The target is a bacterial 2,4-dihydroxyhept-2-ene-1,7-dioic acid aldolase.

Target sequence: MADLRGARPMQTEATVATQHGALYIKKLCRHFGHKVPVQRADNKARIEFPFGDCRIVVDDNHVHFTMTVAAPDDLSRAEQVVADHFVRMATHDQPQVVWNRSRS

Starting nanobody, numbered sequentially along its chain: DVQLQESGGGLVQAGGSLRLSCAASGSTSSIDIMGWWRQAPGKEREFVARIKSSGSTYLADSVKGRFTISIDSAENTLALQMNRLKPEDTAVYYCFAVDPDIYWGQGTQVTVSS

The predicted pose of the binder on its target:
């Protein structure tokens, strides 16, 4: 019998189409690096937010975000913080960020 | 900008209690979430608890029933009451705050001896 308490989504991800991902992630990491721990190497980054963890992978045509939050009802704020800042950095093509939630 | 300063850490025997405080100063009127994370040596950081401006609280399962989070919004002071402390609660405890941006404190050490 399935557990009626159910798992709540604690993970969310987005894949953003852009050819400027490396530039945008550099700007995003610079911004947040003043506030929180940020690790950036090659095509990857990790931003350690107080509400959770954001891992980023950049390839030629995409930026991939994966976020995990500790408190499920903070997913919406986490998505807003990352997407709003990313869109402000994304001056060349104004890409859209669409989140897909999953359980972690 | 928001500045956060933790206090109240220290050494305590297992079964004991500590109360952590976090004073927020600066541009505090738009803070939506305040809370606590902790990091033990050699381990990944762990969420402890947070409180929203609505009054909603959420505590990690590992501390539920033992820890209580509260905020004095008039003084912008966050508190974490930690009861029935265990050696596994030993960590540096970090205060955080969220508005459109993100702020951390410098951390306060809590050590629980058996």
């Amino acid at each position: 019998m399935a557990d009626l308490r159910g798992a709540r989504p604690m993970q969310t991800e987005a894949t953003v189409a852009t050819q400027h991902g490396a530039l945008y992630i550099k700007k995003l990491c610079r911004h947040f690096g003043h506030k929180v721990p940020v690790q950036r190497a090659d095509n990857k980054a990790r931003i350690e937010f107080p509400f959770g963890d954001c891992r980023i992978v950049v390839d030629d045509n995409h930026v991939h975000f994966t976020m995990t939050v500790a408190a499920p009802d903070d997913l919406s704020r986490a998505e807003q913080v990352v997407a709003d800042h990313f869109v402000r950095m994304a001056t060349h093509d104004q890409p859209q960020v669409v989140w897909n939630r999953s359980r972690s | 900008d928001v500045q956060l300063q933790e206090s109240g850490g220290g050494l305590v025997q297992a079964g004991g209690s500590l109360r952590l405080s976090c004073a927020a100063s600066g541009s505090t009127s738009s803070i939506d979430i305040m809370g606590w994370w902790r990091q033990a040596p050699g381990k990944e950081r762990e969420f402890v608890a947070r409180i929203k401006s609505s009054g909603s609280t959420y505590l990690a399962d590992s501390v539920k029933g033992r820890f209580t989070i509260s905020i004095d919004s008039a003084e912008n002071t966050l508190a974490l009451q930690m009861n029935r402390l265990k050696p596994e609660d030993t960590a540096v405890y970090y205060c955080f705050a969220v508005d459109p941006d993100i702020y951390w404190g410098q951390g306060t050490q809590v050590t629980v001896s058996s």

Every structure and effect described here is a computed prediction, not a measurement.

## Positions 101 and 102

We begin in the nanobody's CDR3 with D101I/I102F. Asp101 hydrogen-bonds to target His31, and Ile102 rests against target Phe32, Val36, Phe49 and Pro50. The variant is predicted to bind worse, with no reliable pose. Losing a polar partner or crowding a hydrophobic patch could each be responsible.

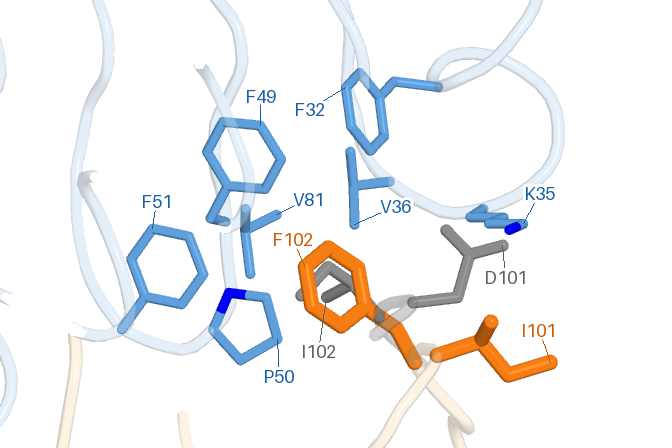
D101I/I102F with target Phe32, Val36, Phe49 and Pro50; in the close-ups, old side chains are gray, new ones orange and target residues blue. Throughout, dashed lines are the polar contacts of just the one model drawn; the text goes by what most predictions agree on, which may be fewer bonds.

## Positions 50 and 52

Next comes R50Y/K52F, in CDR2. Arg50 forms salt bridges with target Asp73 and Asp74, which Lys52 only grazes. The modelled interface deteriorates sharply, and the nanobody's placement becomes uncertain. Neutral rings probably make poor substitutes for positive charges beside these carboxylates.

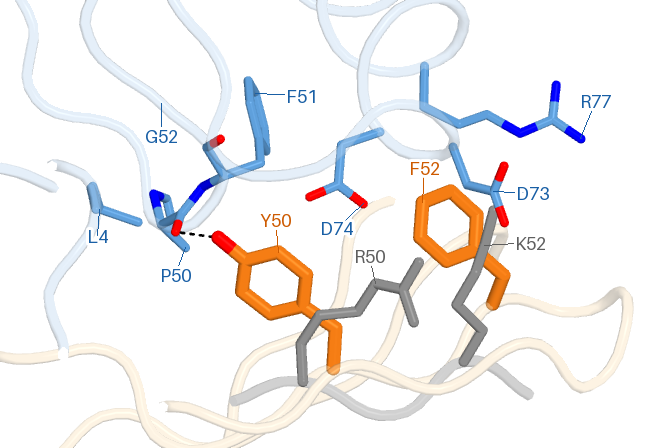
R50Y/K52F with target Asp73, Asp74 and Arg77.

## Positions 50 and 101

R50Y/D101T changes both the arginine paired with the target's aspartates and the aspartate bonded to target His31. The calculation strongly disfavors it and finds no convincing pose. Both new residues can hydrogen-bond, but neither is charged, which may be what matters.

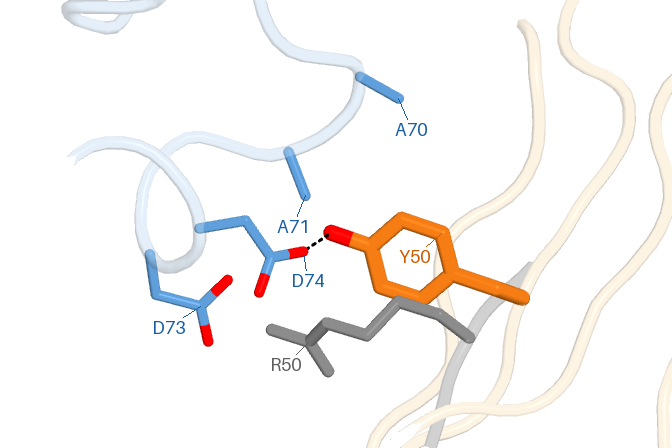
R50Y with target Ala70, Ala71, Asp73 and Asp74.

## Positions 58 and 98

Now consider Y58E/V98I. Tyr58 in CDR2 lies on the target loop at Ala70 and Ala71, while Val98 in CDR3 touches target Phe51 and Arg77. This is a poorer predicted binder, without a dependable pose. Alanines offer glutamate no charge partner, though the larger isoleucine could also interfere.

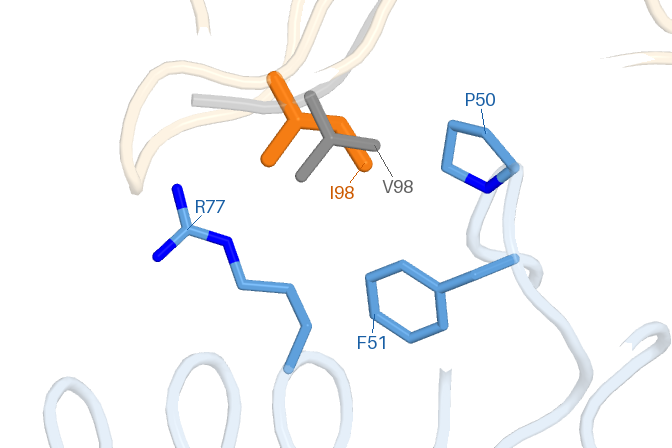
V98I with target Pro50, Phe51 and Arg77.

## Positions 33 and 99

In I33D/D99M, we replace a CDR1 isoleucine that leans on target Arg77 and a CDR3 aspartate with no consistent target contact. The modelled interface deteriorates, and no pose is trustworthy. Aspartate might pair with arginine, but perhaps position 33 serves better as nonpolar packing; methionine's effect cannot be separated.

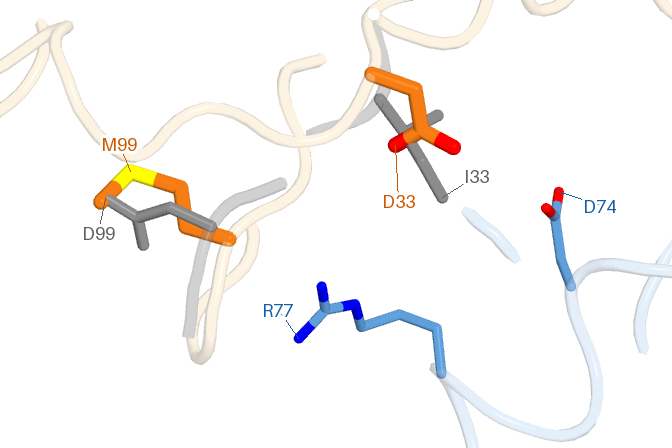
I33D/D99M, laid onto the earlier design's pose, with target Asp74 and Arg77.

## Positions 58 and 96

Y58D/F96Y alters the tyrosine over the target's alanines and the CDR3 phenylalanine resting on target Pro50. Predicted binding is much worse, and the pose is unresolved. Both mutations bring polar groups to largely nonpolar contacts, where shedding water may be costly.

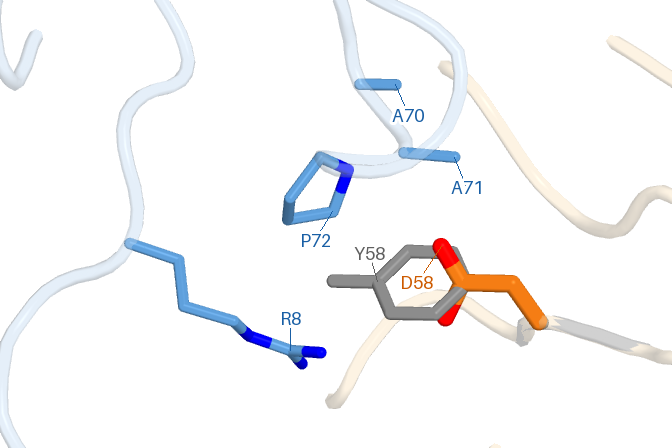
Y58D, laid onto the earlier design's pose, with target Ala70, Ala71 and Pro72.

## Positions 96 and 103

F96H/Y103F again changes the ring on target Pro50, along with a CDR3 tyrosine that has no lasting target contact. The calculation disfavors the variant and cannot place it with confidence. Histidine is smaller and more polar than phenylalanine, so it may cover the proline less well.

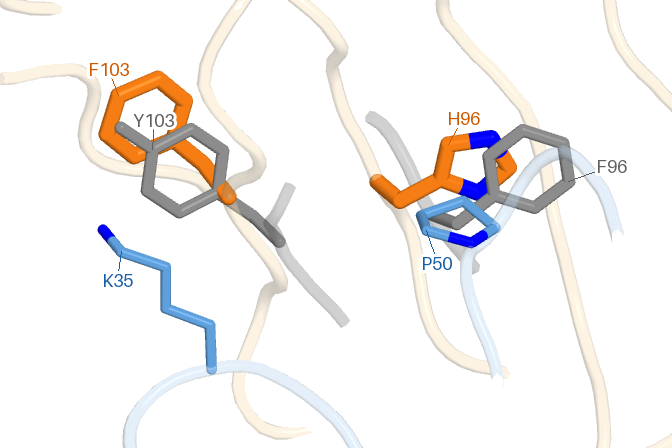
F96H/Y103F with target Lys35 and Pro50.

## Positions 50 and 96

With R50F/F96W, we change the nanobody's partner for target Asp73 and Asp74 and enlarge its ring on target Pro50. We get a far poorer predicted binder with no settled pose. Phenylalanine cannot form salt bridges, and tryptophan may be too bulky here.

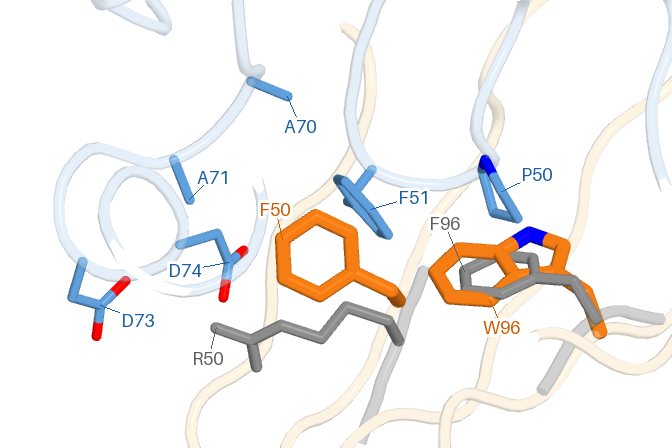
R50F/F96W with target Pro50, Phe51, Asp73 and Asp74.

## Positions 50 and 102

R50P/I102V replaces the same salt-bridging arginine and trims the isoleucine lying against target Phe32, Val36, Phe49 and Pro50. The variant is heavily disfavored by the calculation, again with an uncertain pose. Proline removes the charge and may distort the backbone. Arg50 never changes alone, but the large decline accompanying every replacement suggests that it matters.

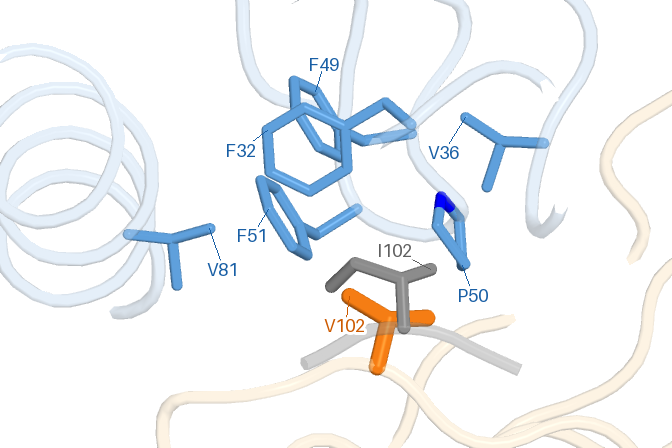
I102V with target Phe32, Val36, Phe49 and Pro50.

## Positions 58 and 99

The starting design is still the incumbent as we reach Y58L/D99P. Tyr58 covers target Ala70 and Ala71, and Asp99 has no regular partner on the target. The modelled interface improves greatly, and both mutations carry forward.

Leu58 only brushes Ala71. The backbones of nanobody Pro99, Val98 and Ser30 now hydrogen-bond to target Arg77, although Asp32 loses its salt bridge to that residue. Nanobody Ile33 also reaches target Asp74. Proline may hold CDR3 in a shape that presents its carbonyls to the arginine, but neither mutation is tested alone.

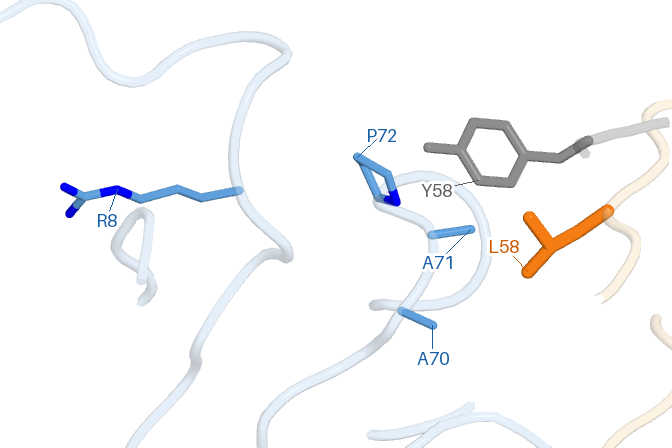
Y58L with target Ala70, Ala71 and Pro72.

## Position 32

D32E lengthens a CDR1 side chain that sits against target Arg77. This variant is predicted to bind worse than the new incumbent. Glu32 gains a salt bridge to Arg77, but the backbone hydrogen bonds from nanobody Ser30 and Val98 disappear. The arginine seems better served by those backbone partners, so an added salt bridge need not be a net gain.

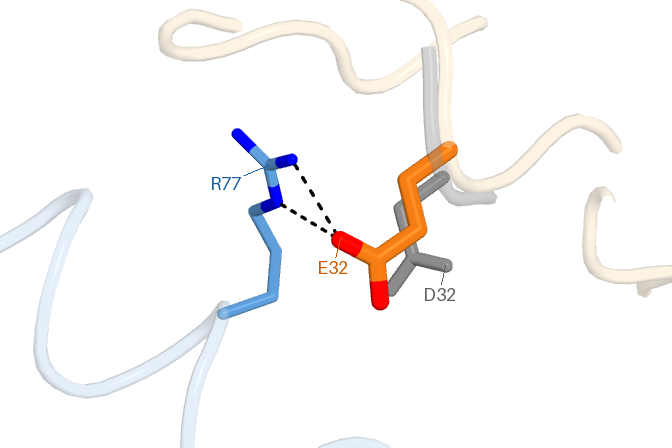
D32E with target Arg77.

## Positions 30 and 56

Next is S30N/S56R. Ser30 in CDR1 meets target Arg77 through its backbone, and Ser56 in CDR2 hydrogen-bonds to target Asp73. The result is a better predicted binder, which becomes the incumbent.

Asn30 keeps the backbone bond and adds a side-chain hydrogen bond to Arg77, while Arg56 forms a salt bridge with Asp73. Nanobody Pro99 loses its bond to Arg77. Extra positive charge plausibly suits the acidic patch, although either mutation could supply the gain.

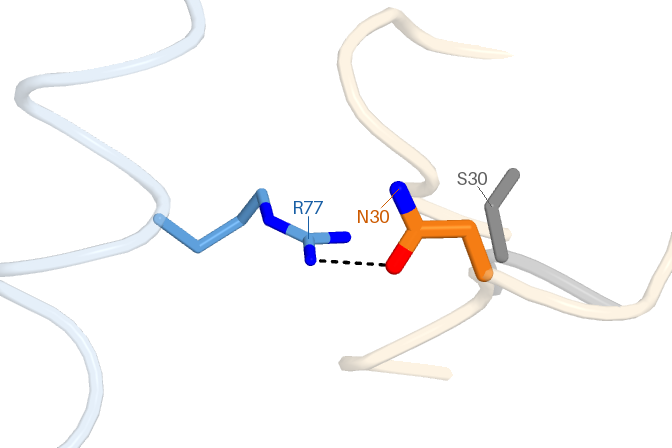
S30N with target Arg77.

## Positions 56 and 58

R56W/L58I changes the arginine paired with target Asp73 and the leucine now resting on target Ala70. The calculation strongly disfavors it. Trp56 hardly reaches Asp73, Ile58 shifts to target Ala71, and nanobody Asn30 loses its side-chain bond to target Arg77. The missing salt bridge is a likely cost, though the change in branching at 58 may contribute.

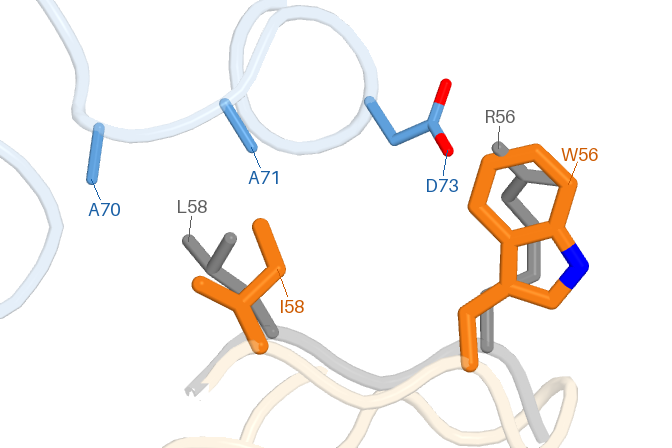
R56W/L58I with target Ala70, Ala71 and Asp73.

## Position 100

P100F replaces a CDR3 proline that touches Gln80 on a target helix. The variant is predicted to bind much better and takes over as incumbent.

Phe100 lies against target Arg77, and the Pro99 backbone bond to that arginine returns, while the Asn30 side-chain bond goes. Nanobody Ile33 gains contact with target Phe51, and framework Trp37 hydrogen-bonds to the backbone of target Pro50. Aromatic rings pack well against arginine, and removing a proline may also let the loop settle. Here the gain belongs to a single mutation.

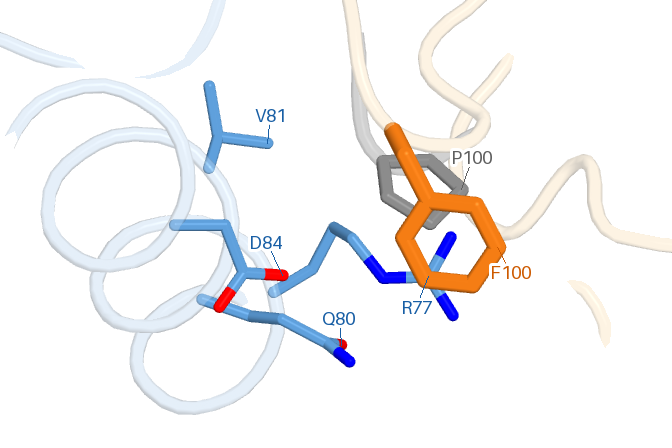
P100F with target Arg77, Gln80 and Val81.

## Positions 31 and 101

Now take I31W/D101L. Ile31 in CDR1 only skims target Arg77. Asp101 by now hydrogen-bonds to target His31 and His85 and forms a salt bridge with target Lys35. The modelled interface deteriorates severely, leaving no credible pose. Leucine can make none of those polar bonds, which fits the earlier declines with isoleucine and threonine, although the bulky Trp31 may share the blame.

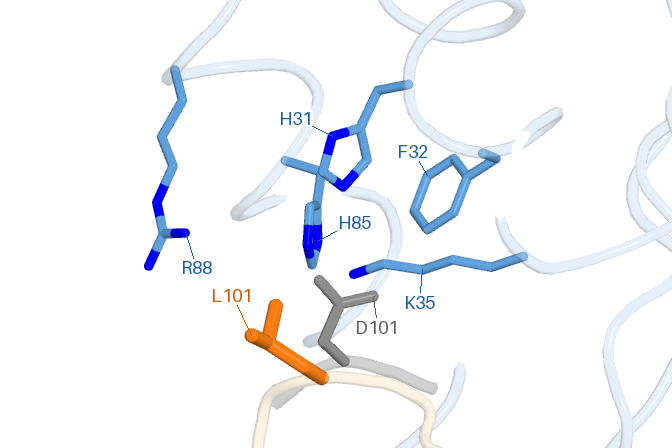
D101L with target His31, Lys35 and His85.

## Positions 31 and 32

I31V/D32S shortens neighboring CDR1 residues: Ile31 at the fringe of target Arg77, and Asp32 pressed against it. This is a much poorer predicted binder.

Val31 has no stable target contact, while Ser32 hydrogen-bonds to Arg77. Nanobody Ile33 leaves target Phe51, Leu58 leaves target Ala70, and Trp37 loses its bond to target Pro50, although new packing appears on target Phe32, Val36 and Phe49. The nanobody seems to shift, but these contacts do not clearly explain so large a decline.

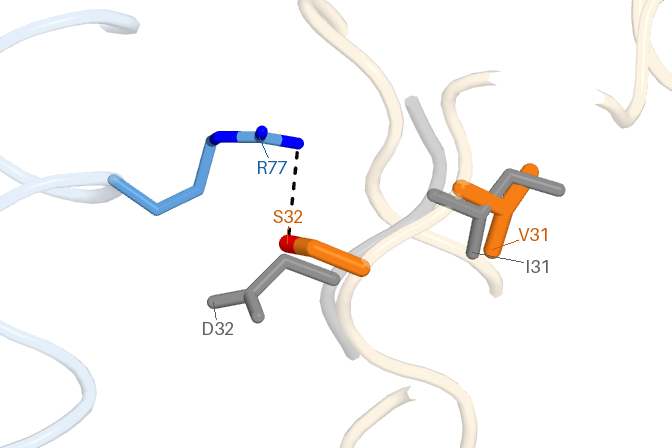
I31V/D32S with target Arg77.

## What this target wants

The best design overall carries S30N/S56R/Y58L/D99P/P100F. It is predicted to bind far better than the start, with a confidently modelled interface.

Final sequence: DVQLQESGGGLVQAGGSLRLSCAASGSTSNIDIMGWWRQAPGKEREFVARIKSSGRTLLADSVKGRFTISIDSAENTLALQMNRLKPEDTAVYYCFAVPFDIYWGQGTQVTVSS

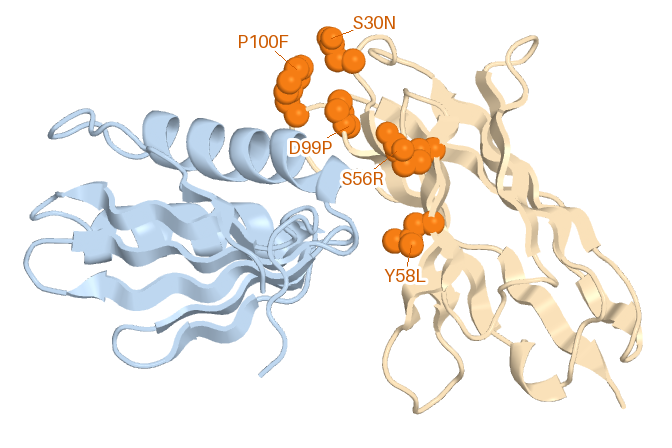
The whole final complex, with the target pale blue, the nanobody pale orange and side chains that differ from the start as orange spheres.

The predictions favor surrounding target Arg77 with backbone hydrogen bonds from nanobody Asn30, Val98 and Pro99, together with packing from Asp32, Ile33 and an aromatic ring at 100. They also favor matching charges: nanobody Arg50, Lys52 and Arg56 at target Asp73 and Asp74, and nanobody Asp101 among target His31, Lys35 and His85.

Around target Pro50 and Phe51, the favored surface is hydrophobic, supplied by nanobody Ile33, Trp37, Phe96, Val98, Ile102 and Trp104. Leucine at 58 suits target Ala70 in the model.

The calculations argue against removing the charges at nanobody positions 50, 52, 56 or 101, placing acids at 33 or 58, swapping the ring at 96, or resizing Asp32 or Ile102. Most of these warnings come from paired mutations, so they are less certain for any one position than the predicted preferences for Phe100 over proline and Asp32 over glutamate.